Designing a minibinder against a Nocardioides MarR regulator

How does a small helical protein grip a surface where long, charged arginines lie among nonpolar side chains and exposed backbone? Each polar group it covers gives up water and needs a partner in return. That was the problem posed by this site on a MarR family winged helix-turn-helix transcriptional regulator from Nocardioides. Every structure here was computed, and every verdict on binding was a prediction from a modeled interface, not a measurement.

The target sequence was: MPADARLAALSSELVINAGRLVRSLRQRRRLSAGFRVLSTLDQFGPLGVTRLAEIDQCSQPTMSGLVSGLVDRGLVVKAPHPDDARASVVSLTDAGREELRATRAANADVVAHLVAASGHTADDVAIAVAVLRDLLDQQDAEHAATPGTPLQPVTAGTPAPTQEGPR

The starting binder, 68 residues long, was: MTEEEREKEYEERMELLDAFGEKHKTNLAADLALNKLYIQAQSMSEGNPEAFGKWFDKKFAEAEKRFA

Here is the predicted structure of the unmutated complex.
Amino acid sequence: MPADARLAALSSELVINAGRLVRSLRQRRRLSAGFRVLSTLDQFGPLGVTRLAEIDQCSQPTMSGLVSGLVDRGLVVKAPHPDDARASVVSLTDAGREELRATRAANADVVAHLVAASGHTADDVAIAVAVLRDLLDQQDAEHAATPGTPLQPVTAGTPAPTQEGPR
Amino acid sequence: MTEEEREKEYEERMELLDAFGEKHKTNLAADLALNKLYIQAQSMSEGNPEAFGKWFDKKFAEAEKRFA
């Protein structure tokens, strides 16, 4: 019973601390909303604005504005949906993939600096990465067992640290 | 409004979220609500900047009331 109480306390702390770390990166514009759109497209492939808005939990006008900014920067393109010409599909460009790669690398450098400054090692981080990956895999397995649940963007493009790390 | 003015207003509002986060740093429900607000604020600020200020002030007031 003490181990169950300890696990519950550590689990709560894990969620709070992970949220605070990600929030710190967002405040410095290292994990922008535009970056989240690029990351979502990298993960799921081409998507319409409606699906992007659902994943990011924002309005369609807001997502349309985000996508328009990315189009203006040459990071995505909009094209007619192959099955419905009235609908548009948003896709990454090569420049968008490079921007995503460069931003992920820059964010990894920031986190690696914090790890070193805190006195931790790569082996410590490997354990944290493995734990977070296993939690997310279990969550995905449980969602697959209940098909039809809409995707819930857990900061799509700024997930908990397990999804942005090295592979 | 200029881009510089929008960025300043965004930063000022993020400071309100920072203070809220510090005030409620051990409250999981408040932390989850705060994380959602940060994400939505970024999307609004970047994708619909004209609506951001009014939208944010309403959402932050709701959060303050909920966790008062």
């Amino acid at each position: 019973m003490p181990a169950d109480a300890r696990l519950a306390a550590l689990s709560s702390e894990l969620v709070i601390n992970a949220g605070r770390l990600v929030r710190s990166l967002r405040q410095r514009r290292r994990l922008s909303a535009g970056f989240r759109v690029l990351s979502t497209l990298d993960q799921f492939g081409p998507l319409g604005v409606t699906r992007l808005a659902e994943i990011d939990q924002c309005s369609q006008p807001t997502m349309s504005g985000l996508v328009s900014g990315l189009v203006d920067r040459g990071l995505v393109v909009k094209a007619p949906h192959p099955d419905d010409a009235r609908a548009s599909v948003v896709s990454l460009t090569d420049a968008g993939r490079e921007e995503l790669r460069a931003t992920r690398a820059a964010n990894a450098d920031v986190v690696a600096h914090l790890v070193a400054a805190s006195g931790h090692t790569a082996d410590d981080v490997a354990i944290a990465v493995a734990v977070l990956r296993d939690l997310l895999d279990q969550q995905d397995a449980e969602h697959a067992a209940t098909p039809g649940t809409p995707l819930q963007p857990v900061t799509a493009g700024t997930p908990a640290p397990t999804q942005e790390g090295p592979r | 409004m200029t881009e510089e003015e929008r960025e300043k207003e965004y930063e000022e509002r993020m400071e309100l979220l920072d203070a809220f986060g510090e005030k409620h740093k051990t409250n999981l429900a408040a932390d989850l609500a705060l994380n959602k607000l940060y994400i939505q604020a970024q999307s609004m600020s970047e994708g619909n900047p004209e609506a951001f200020g009014k939208w944010f002030d309403k959402k932050f007031a709701e959060a303050e009331k909920r966790f008062a």

The binder met the target mainly through its second helix, with additional contacts from helix 1 and a loop. Each mutant was built on the best design so far, the baseline, and compared with it.

Mutant 1. D31M/G47I changed two positions in binder helix 2. Asp31 had rested against target Ile16 and formed a salt bridge with Arg23, while Gly47 had grazed target Pro61, Thr62, Gly65 and Leu66. Predicted affinity was far lower, and the pair was dropped. The mutant could not be placed reliably, so its contacts were unknown. Losing a charge pair or crowding the space beside the glycine could each have been responsible.

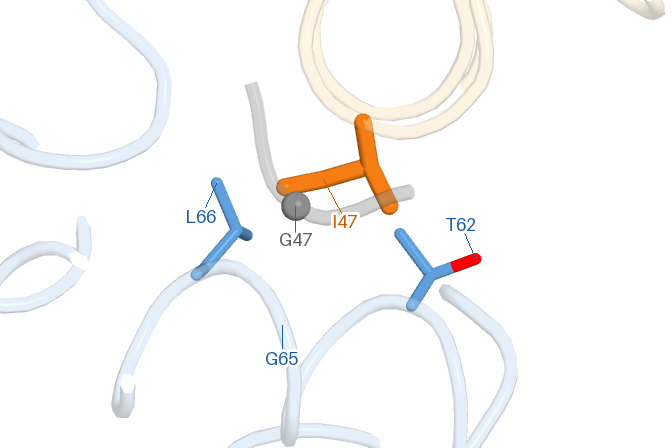
G47I is shown with target Thr62, Gly65 and Leu66, with the old residue in gray, the new side chain in orange and target residues in blue. These views use one predicted model apiece and draw its polar contacts as dashes; the text counts only contacts that most of the models share.

Mutant 2. Q42E put a charge on binder Gln42, a helix 2 residue that had lain against target Arg26 and hydrogen-bonded to Arg36 and the Leu31 backbone. Predicted affinity was about the same, and glutamine stayed. The glutamate formed salt bridges with both arginines but could not donate a hydrogen bond to the backbone, so gain and loss may have canceled.

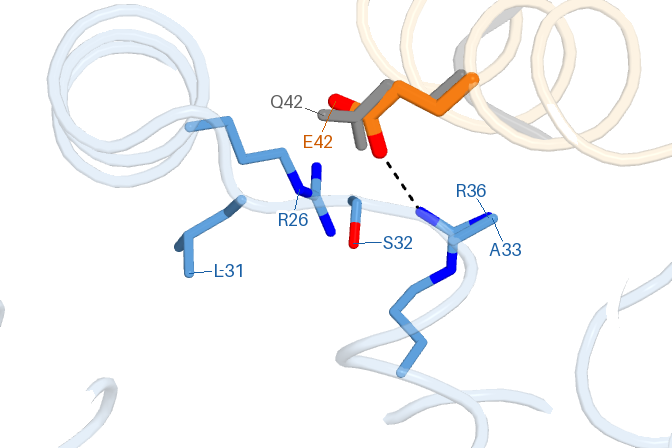
Q42E is shown with target Arg26, Leu31, Ser32, Ala33 and Arg36.

Mutant 3. I39M replaced binder Ile39 in helix 2, which had touched target Arg36 and made a backbone hydrogen bond to it. The mutation was expected to make little difference and was not kept. Methionine preserved both contacts, suggesting that one nonpolar side chain served about as well as the other.

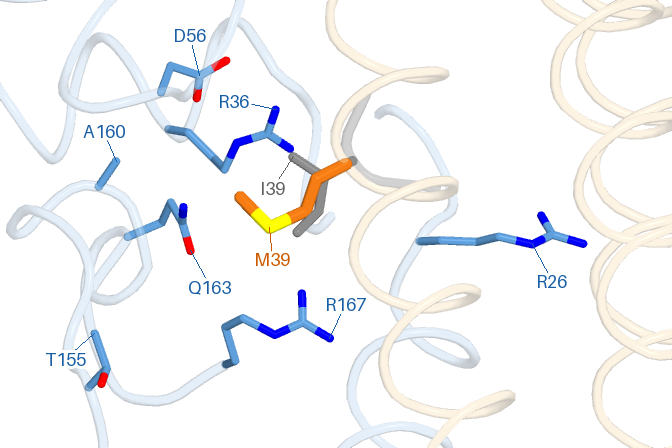
I39M is shown with target Arg26, Arg36, Asp56, Thr155, Ala160, Gln163 and Arg167.

Mutant 4. L28K/E46L altered both ends of helix 2. Binder Leu28 had contacted target Val15. Binder Glu46 had formed a salt bridge with target Arg29, lain against Ser32 and Ala33, and hydrogen-bonded to the backbone of Ala33 and Gly34. The pair was expected to reduce affinity, and the baseline stood. The binder shifted, bringing Lys28 to target Ile16 and Leu46 to target Leu31 and Leu66. Binder Glu3 and Tyr10 reached target Arg30 and Arg28, respectively, but binder Asp18, Asn35 and Gln42 lost hydrogen bonds. The new contacts apparently did not repay the disrupted polar network, though neither mutation could be blamed alone.

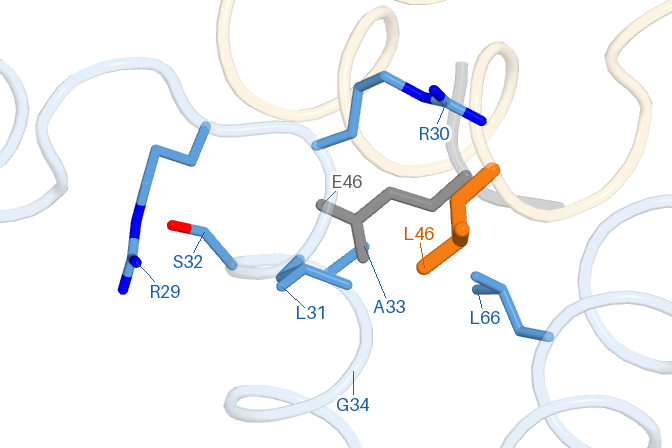
E46L is shown with the target stretch from Arg29 to Gly34 and with target Leu66.

Mutant 5. Y38F removed the hydroxyl from binder Tyr38, which had leaned on target Arg23 from the middle of helix 2. Predicted affinity was essentially unchanged, and so the baseline remained. Phenylalanine touched target Arg23, Arg26 and Gln27, and binder Ser43 met target Cys58. The hydroxyl thus seemed dispensable, and the extra packing of little value.

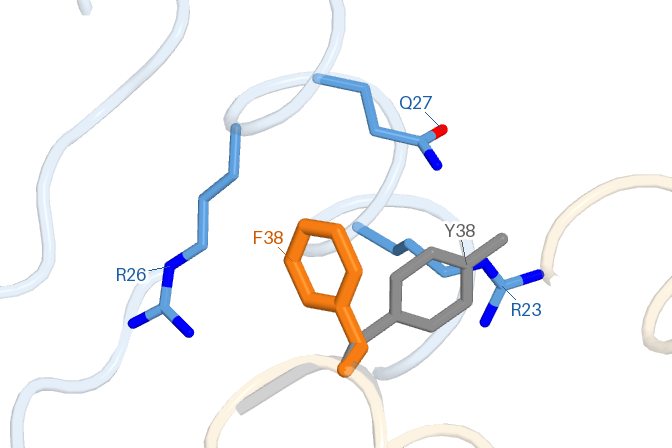
Y38F is shown with target Arg23, Arg26 and Gln27.

Mutant 6. E46Y/N48T replaced binder Glu46, the partner of target Arg29 and the Ala33 and Gly34 backbone, and binder Asn48, a loop residue resting on target Thr62. The combination was expected to hurt binding severely and was discarded. No dependable bound arrangement emerged. A bulky ring was plausibly a poor substitute for a carboxylate accepting backbone hydrogen bonds, but the loop mutation may also have contributed.

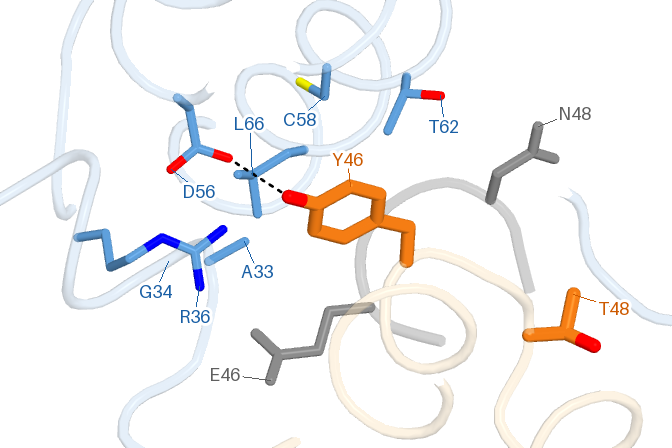
E46Y/N48T is shown with target Ala33, Gly34, Arg36, Asp56, Cys58, Thr62 and Leu66.

Mutant 7. Y38D exchanged the ring of binder Tyr38, which had lain against target Arg23, for a short acid. Predicted affinity was higher, and this mutant became the baseline. Asp38 still touched target Arg23 and formed salt bridges with both it and Arg26, although binder Asn35 lost its hydrogen bond to Arg23. A carboxylate shared between arginines one helical turn apart probably suited this positive patch better than a neutral ring had.

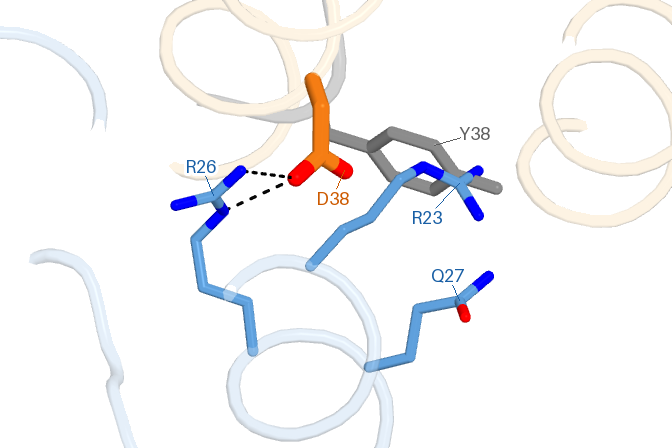
Y38D is shown with target Arg23, Arg26 and Gln27.

Mutant 8. I39P/Q42H changed neighboring turns of helix 2. In the new baseline, binder Ile39 had touched target Arg26 and made a backbone hydrogen bond to Arg36. Binder Gln42 had sat against target Arg26, Ser32 and Ala33, hydrogen-bonding to Arg36 and the backbone of Leu31 and Ala33. Predicted affinity fell sharply, and neither mutation was retained. The binder's position was too uncertain to assign contacts. Proline may have distorted the helix, and histidine may have been unable to reach the glutamine's partners.

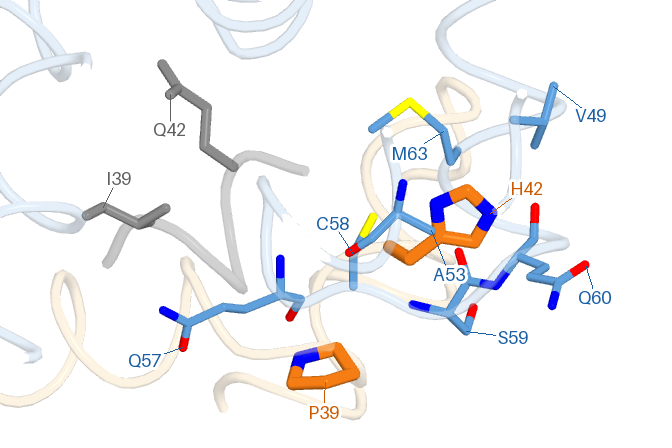
I39P/Q42H is overlaid on the baseline pose, with target Val49, Ala53, Gln57, Cys58, Ser59, Gln60 and Met63.

Mutant 9. T26W enlarged binder Thr26, a loop residue that had only brushed target Ile16. It was expected neither to help nor to hurt, and threonine stayed. Tryptophan lay against target Glu13 and Ile16, while binder Lys25 came close to target Arg20. Repulsion between those positive charges may have offset the added packing.

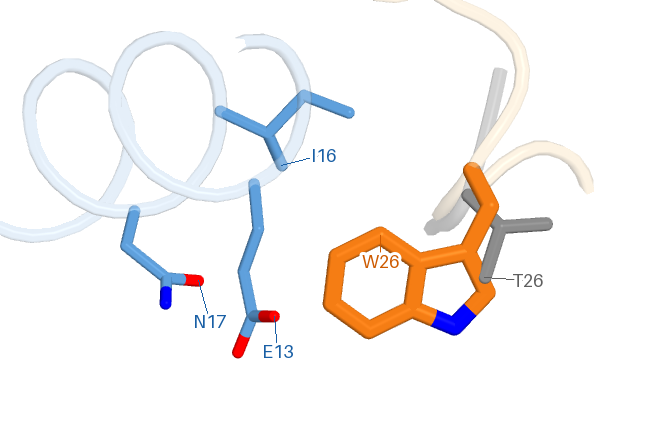
T26W is shown with target Glu13, Ile16 and Asn17.

Mutant 10. D38E/S43V lengthened binder Asp38, which had bridged target Arg23 and Arg26, and replaced binder Ser43, which had hydrogen-bonded from helix 2 to target Arg36 and Asp56. The pair was expected to reduce affinity greatly and was set aside. Glu38 touched both arginines of its patch but kept a salt bridge only with Arg26. Val43 met target Ala33 and Cys58 without the serine's hydrogen bonds. Binder Gln40 and Gln42 also lost bonds to the target backbone, while Glu46 gained contact with target Leu66. Trading polar bonds for packing probably explained the result, though each mutation's share was unresolved.

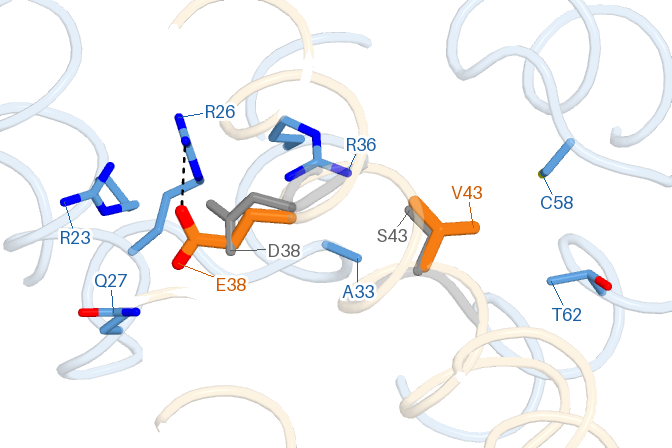
D38E/S43V is shown with target Arg23, Arg26, Gln27, Ala33, Arg36, Cys58 and Thr62.

Mutant 11. N35I made binder position 35 in helix 2 nonpolar, where asparagine had made only glancing contact with target Gly19, Arg23 and Arg26. Predicted affinity was lower, so asparagine remained. Isoleucine settled against target Gly19, and binder Gln42 lost its hydrogen bond to the target Ala33 backbone. The branched side chain may have disturbed the fit farther along the helix.

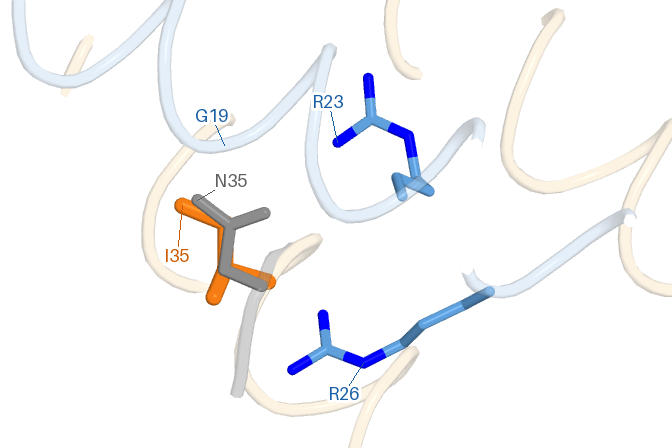
N35I is shown with target Gly19, Arg23 and Arg26.

Mutant 12. I39T/S43N replaced binder Ile39, which had touched target Arg26 and bonded through its backbone to Arg36, and binder Ser43, the link between target Arg36 and Asp56. Predicted affinity was much lower, and the baseline held. Thr39 kept the backbone bond but left Arg26. Asn43 bonded to Arg36 and touched target Leu66 but missed Asp56, while binder Asn35 regained its bond to target Arg23. Serine's small hydroxyl may have fitted where an amide could not, although a cost from threonine was also possible.

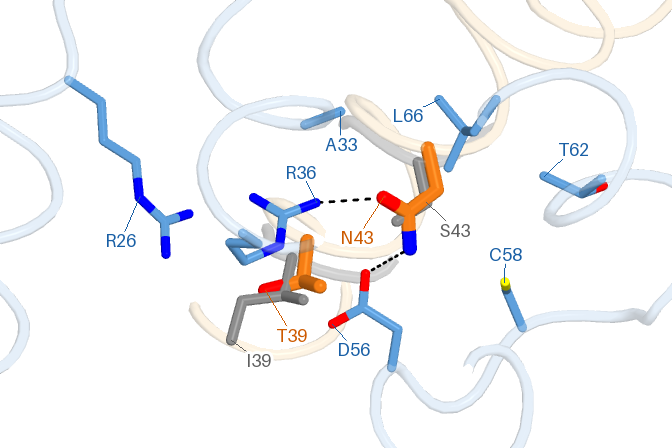
I39T/S43N is shown with target Arg26, Ala33, Arg36, Asp56, Cys58, Thr62 and Leu66.

Mutant 13. D38I put a hydrocarbon in place of binder Asp38, the salt-bridge partner of target Arg23 and Arg26. This was expected to hurt binding, and aspartate was kept. Isoleucine touched both arginines but could not pair with their charges. Binder Asn35 recovered its bond to Arg23, and binder Gln42 lost its hold on target Ala33. Together with the earlier aromatic residues, this suggested that charge mattered more here than packing alone.

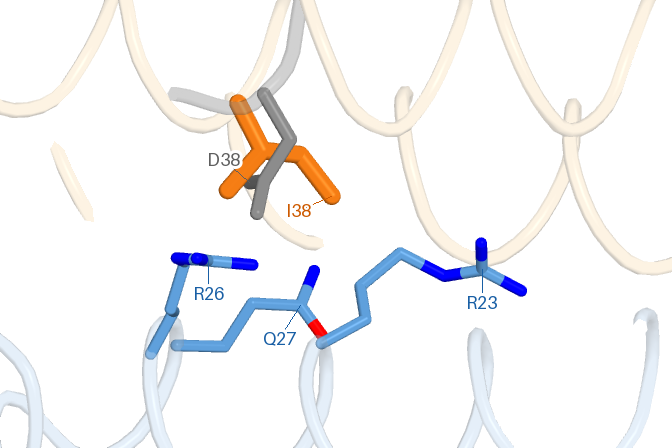
D38I is shown with target Arg23, Arg26 and Gln27.

Mutant 14. D31R reversed the charge of binder Asp31, which in this baseline had touched target Ile16 but no longer paired with Arg23. The mutation was expected to enhance affinity and was carried forward. Arg31 lay against target Ile16 and Arg20, despite sharing the latter's charge. Binder Glu22 lost a salt bridge with Arg20, binder Leu34 lost contact with target Arg23, and binder Gln42 lost its bond to the target Ala33 backbone. The longer side chain may have packed better, but the contacts did not readily explain the gain.

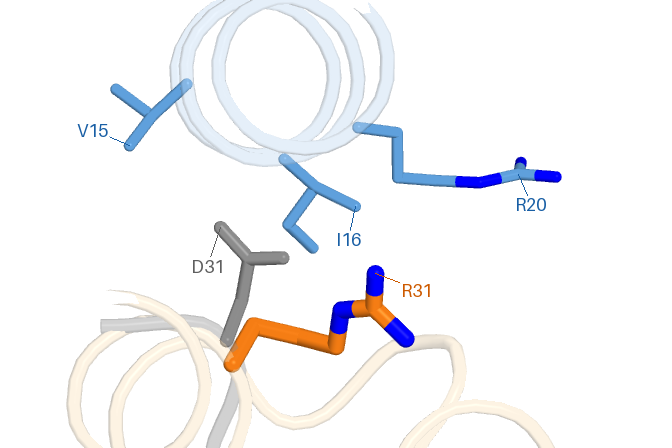
D31R is shown with target Val15, Ile16 and Arg20.

Mutant 15. M14D/I39Q made two nonpolar binder positions polar. Met14 in helix 1 had made a backbone hydrogen bond to target Arg23, and Ile39 had made one to target Arg36 while touching Arg26. Predicted affinity rose, and both mutations entered the baseline. The backbone bonds survived. Asp14 added a salt bridge with Arg23 and a hydrogen bond to target Gln27, while Gln39 lay along Arg36 and bonded to the target Asp56 backbone. Binder Leu17 also met Arg23. Both new side chains had found polar partners, so either or both could have supplied the benefit.

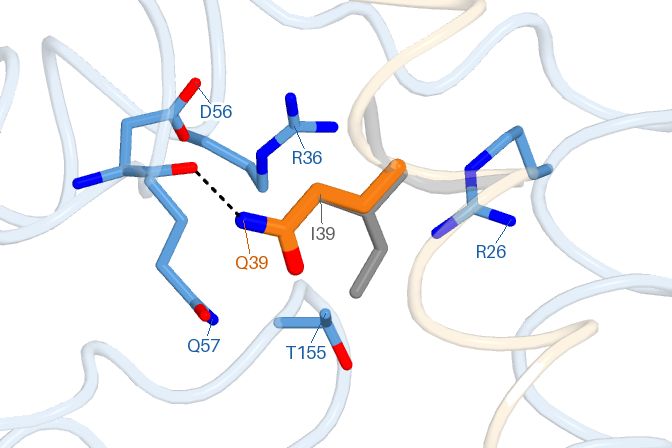
I39Q is shown with target Arg26, Arg36, Asp56, Gln57 and Thr155.

Mutant 16. R31Y/N48L replaced binder Arg31, which had rested on target Ile16 and Arg20, and binder Asn48, by now only skimming target Thr62 from its loop. The pair was expected to reduce affinity and was not adopted. Tyr31 contacted target Ile16, Gly19 and Arg20, hydrogen-bonding to the backbone of the last two, while Leu48 grazed target Pro61 and Thr62. The binder also shifted, which may have cost more than those bonds returned, but the local contacts gave no clear explanation.

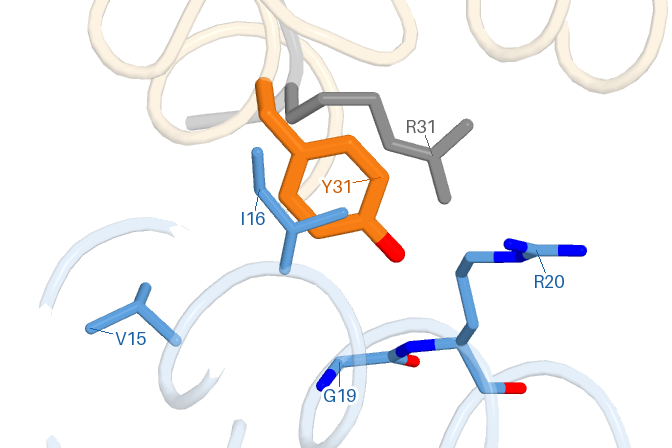
R31Y is shown with target Val15, Ile16, Gly19 and Arg20.

Mutant 17. K25R swapped one positive side chain for another at binder Lys25, a loop residue in faint contact with target Ile16. Predicted affinity stayed about level, and lysine was retained. Arg25 sat near the like charge of target Arg20, but this position was perhaps too peripheral for that to matter.

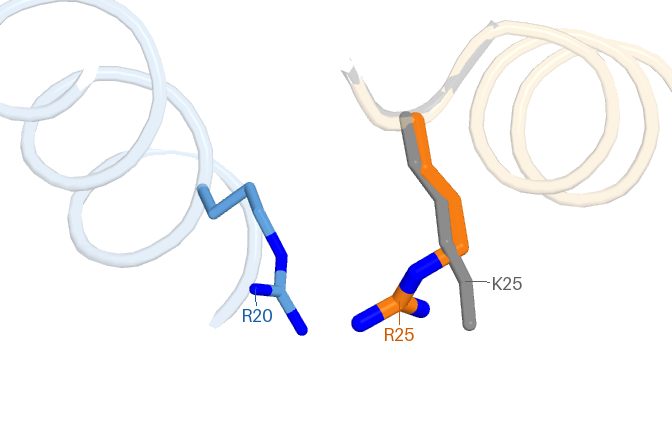
K25R is shown with target Arg20.

Mutant 18. M44L/S45Y changed adjacent residues late in helix 2. Binder Met44 had scarcely reached target Thr62, and binder Ser45 had lacked any lasting partner on the target. No appreciable change in affinity was predicted, and the baseline stood. Leu44 rested against Thr62, while Tyr45 still made no consistent contact, suggesting that both lay outside the core of the interface.

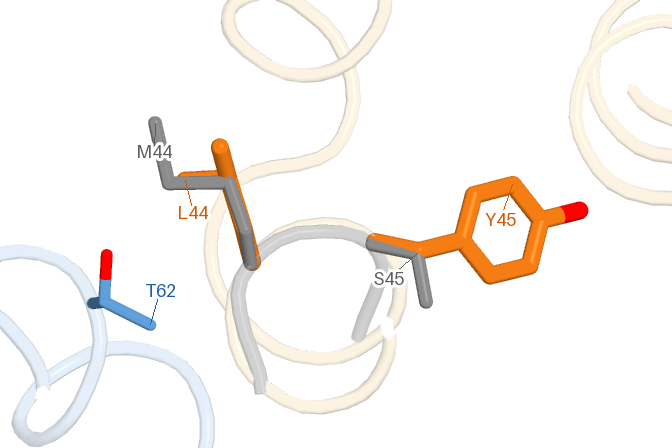
M44L/S45Y is shown with target Thr62.

The best design overall was mutant 15, which carried M14D/D31R/Y38D/I39Q. Its predicted affinity was far higher than that of the starting binder, and its interface was modeled with confidence.

Its sequence was: MTEEEREKEYEERDELLDAFGEKHKTNLAARLALNKLDQQAQSMSEGNPEAFGKWFDKKFAEAEKRFA

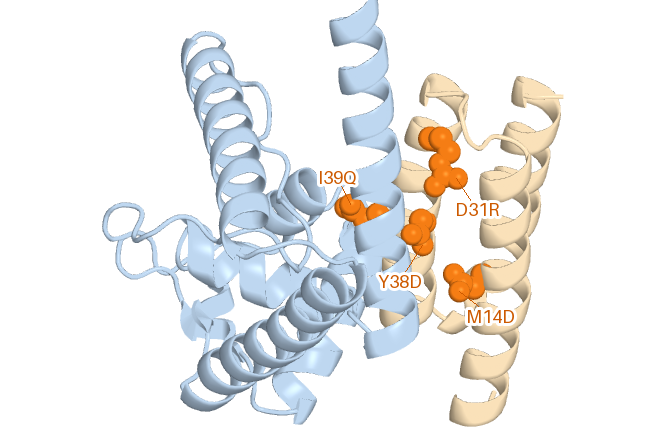
The whole final complex is shown with the target in pale blue, the binder in pale orange and the side chains that differ from the start as orange spheres.

So what did this target want from a binder? The predictions favored acids facing target Arg23 and Arg26. The clearest case was binder Asp38, which bridged both and outperformed tyrosine and isoleucine in single mutants. From helix 1, binder Asp14 and Asp18 also engaged target Arg23 and Gln27, with binder Leu17 packed against that arginine.

Farther along helix 2, the predictions favored polar side chains matched to target Arg36, Asp56 and exposed backbone: binder Gln39, Gln40, Gln42, Ser43 and Glu46, with glutamate also tolerated at 42. Much of that evidence, like that for Asp14, came from paired mutations or contacts alone. Near the start of the helix, binder Leu28 covered target Ser12 and Val15, and a long arginine was preferred to aspartate at binder position 31, even beside target Arg20.

The predictions argued against isoleucine at binder positions 35 and 38, and against combinations that put proline inside helix 2, added bulk at Gly47 or removed Ser43 or Glu46. Extra packing from binder positions 26 and 44 brought no expected benefit, and the mutants that gave up hydrogen bonds at 43 or 46 for nonpolar contact all had lower predicted affinity.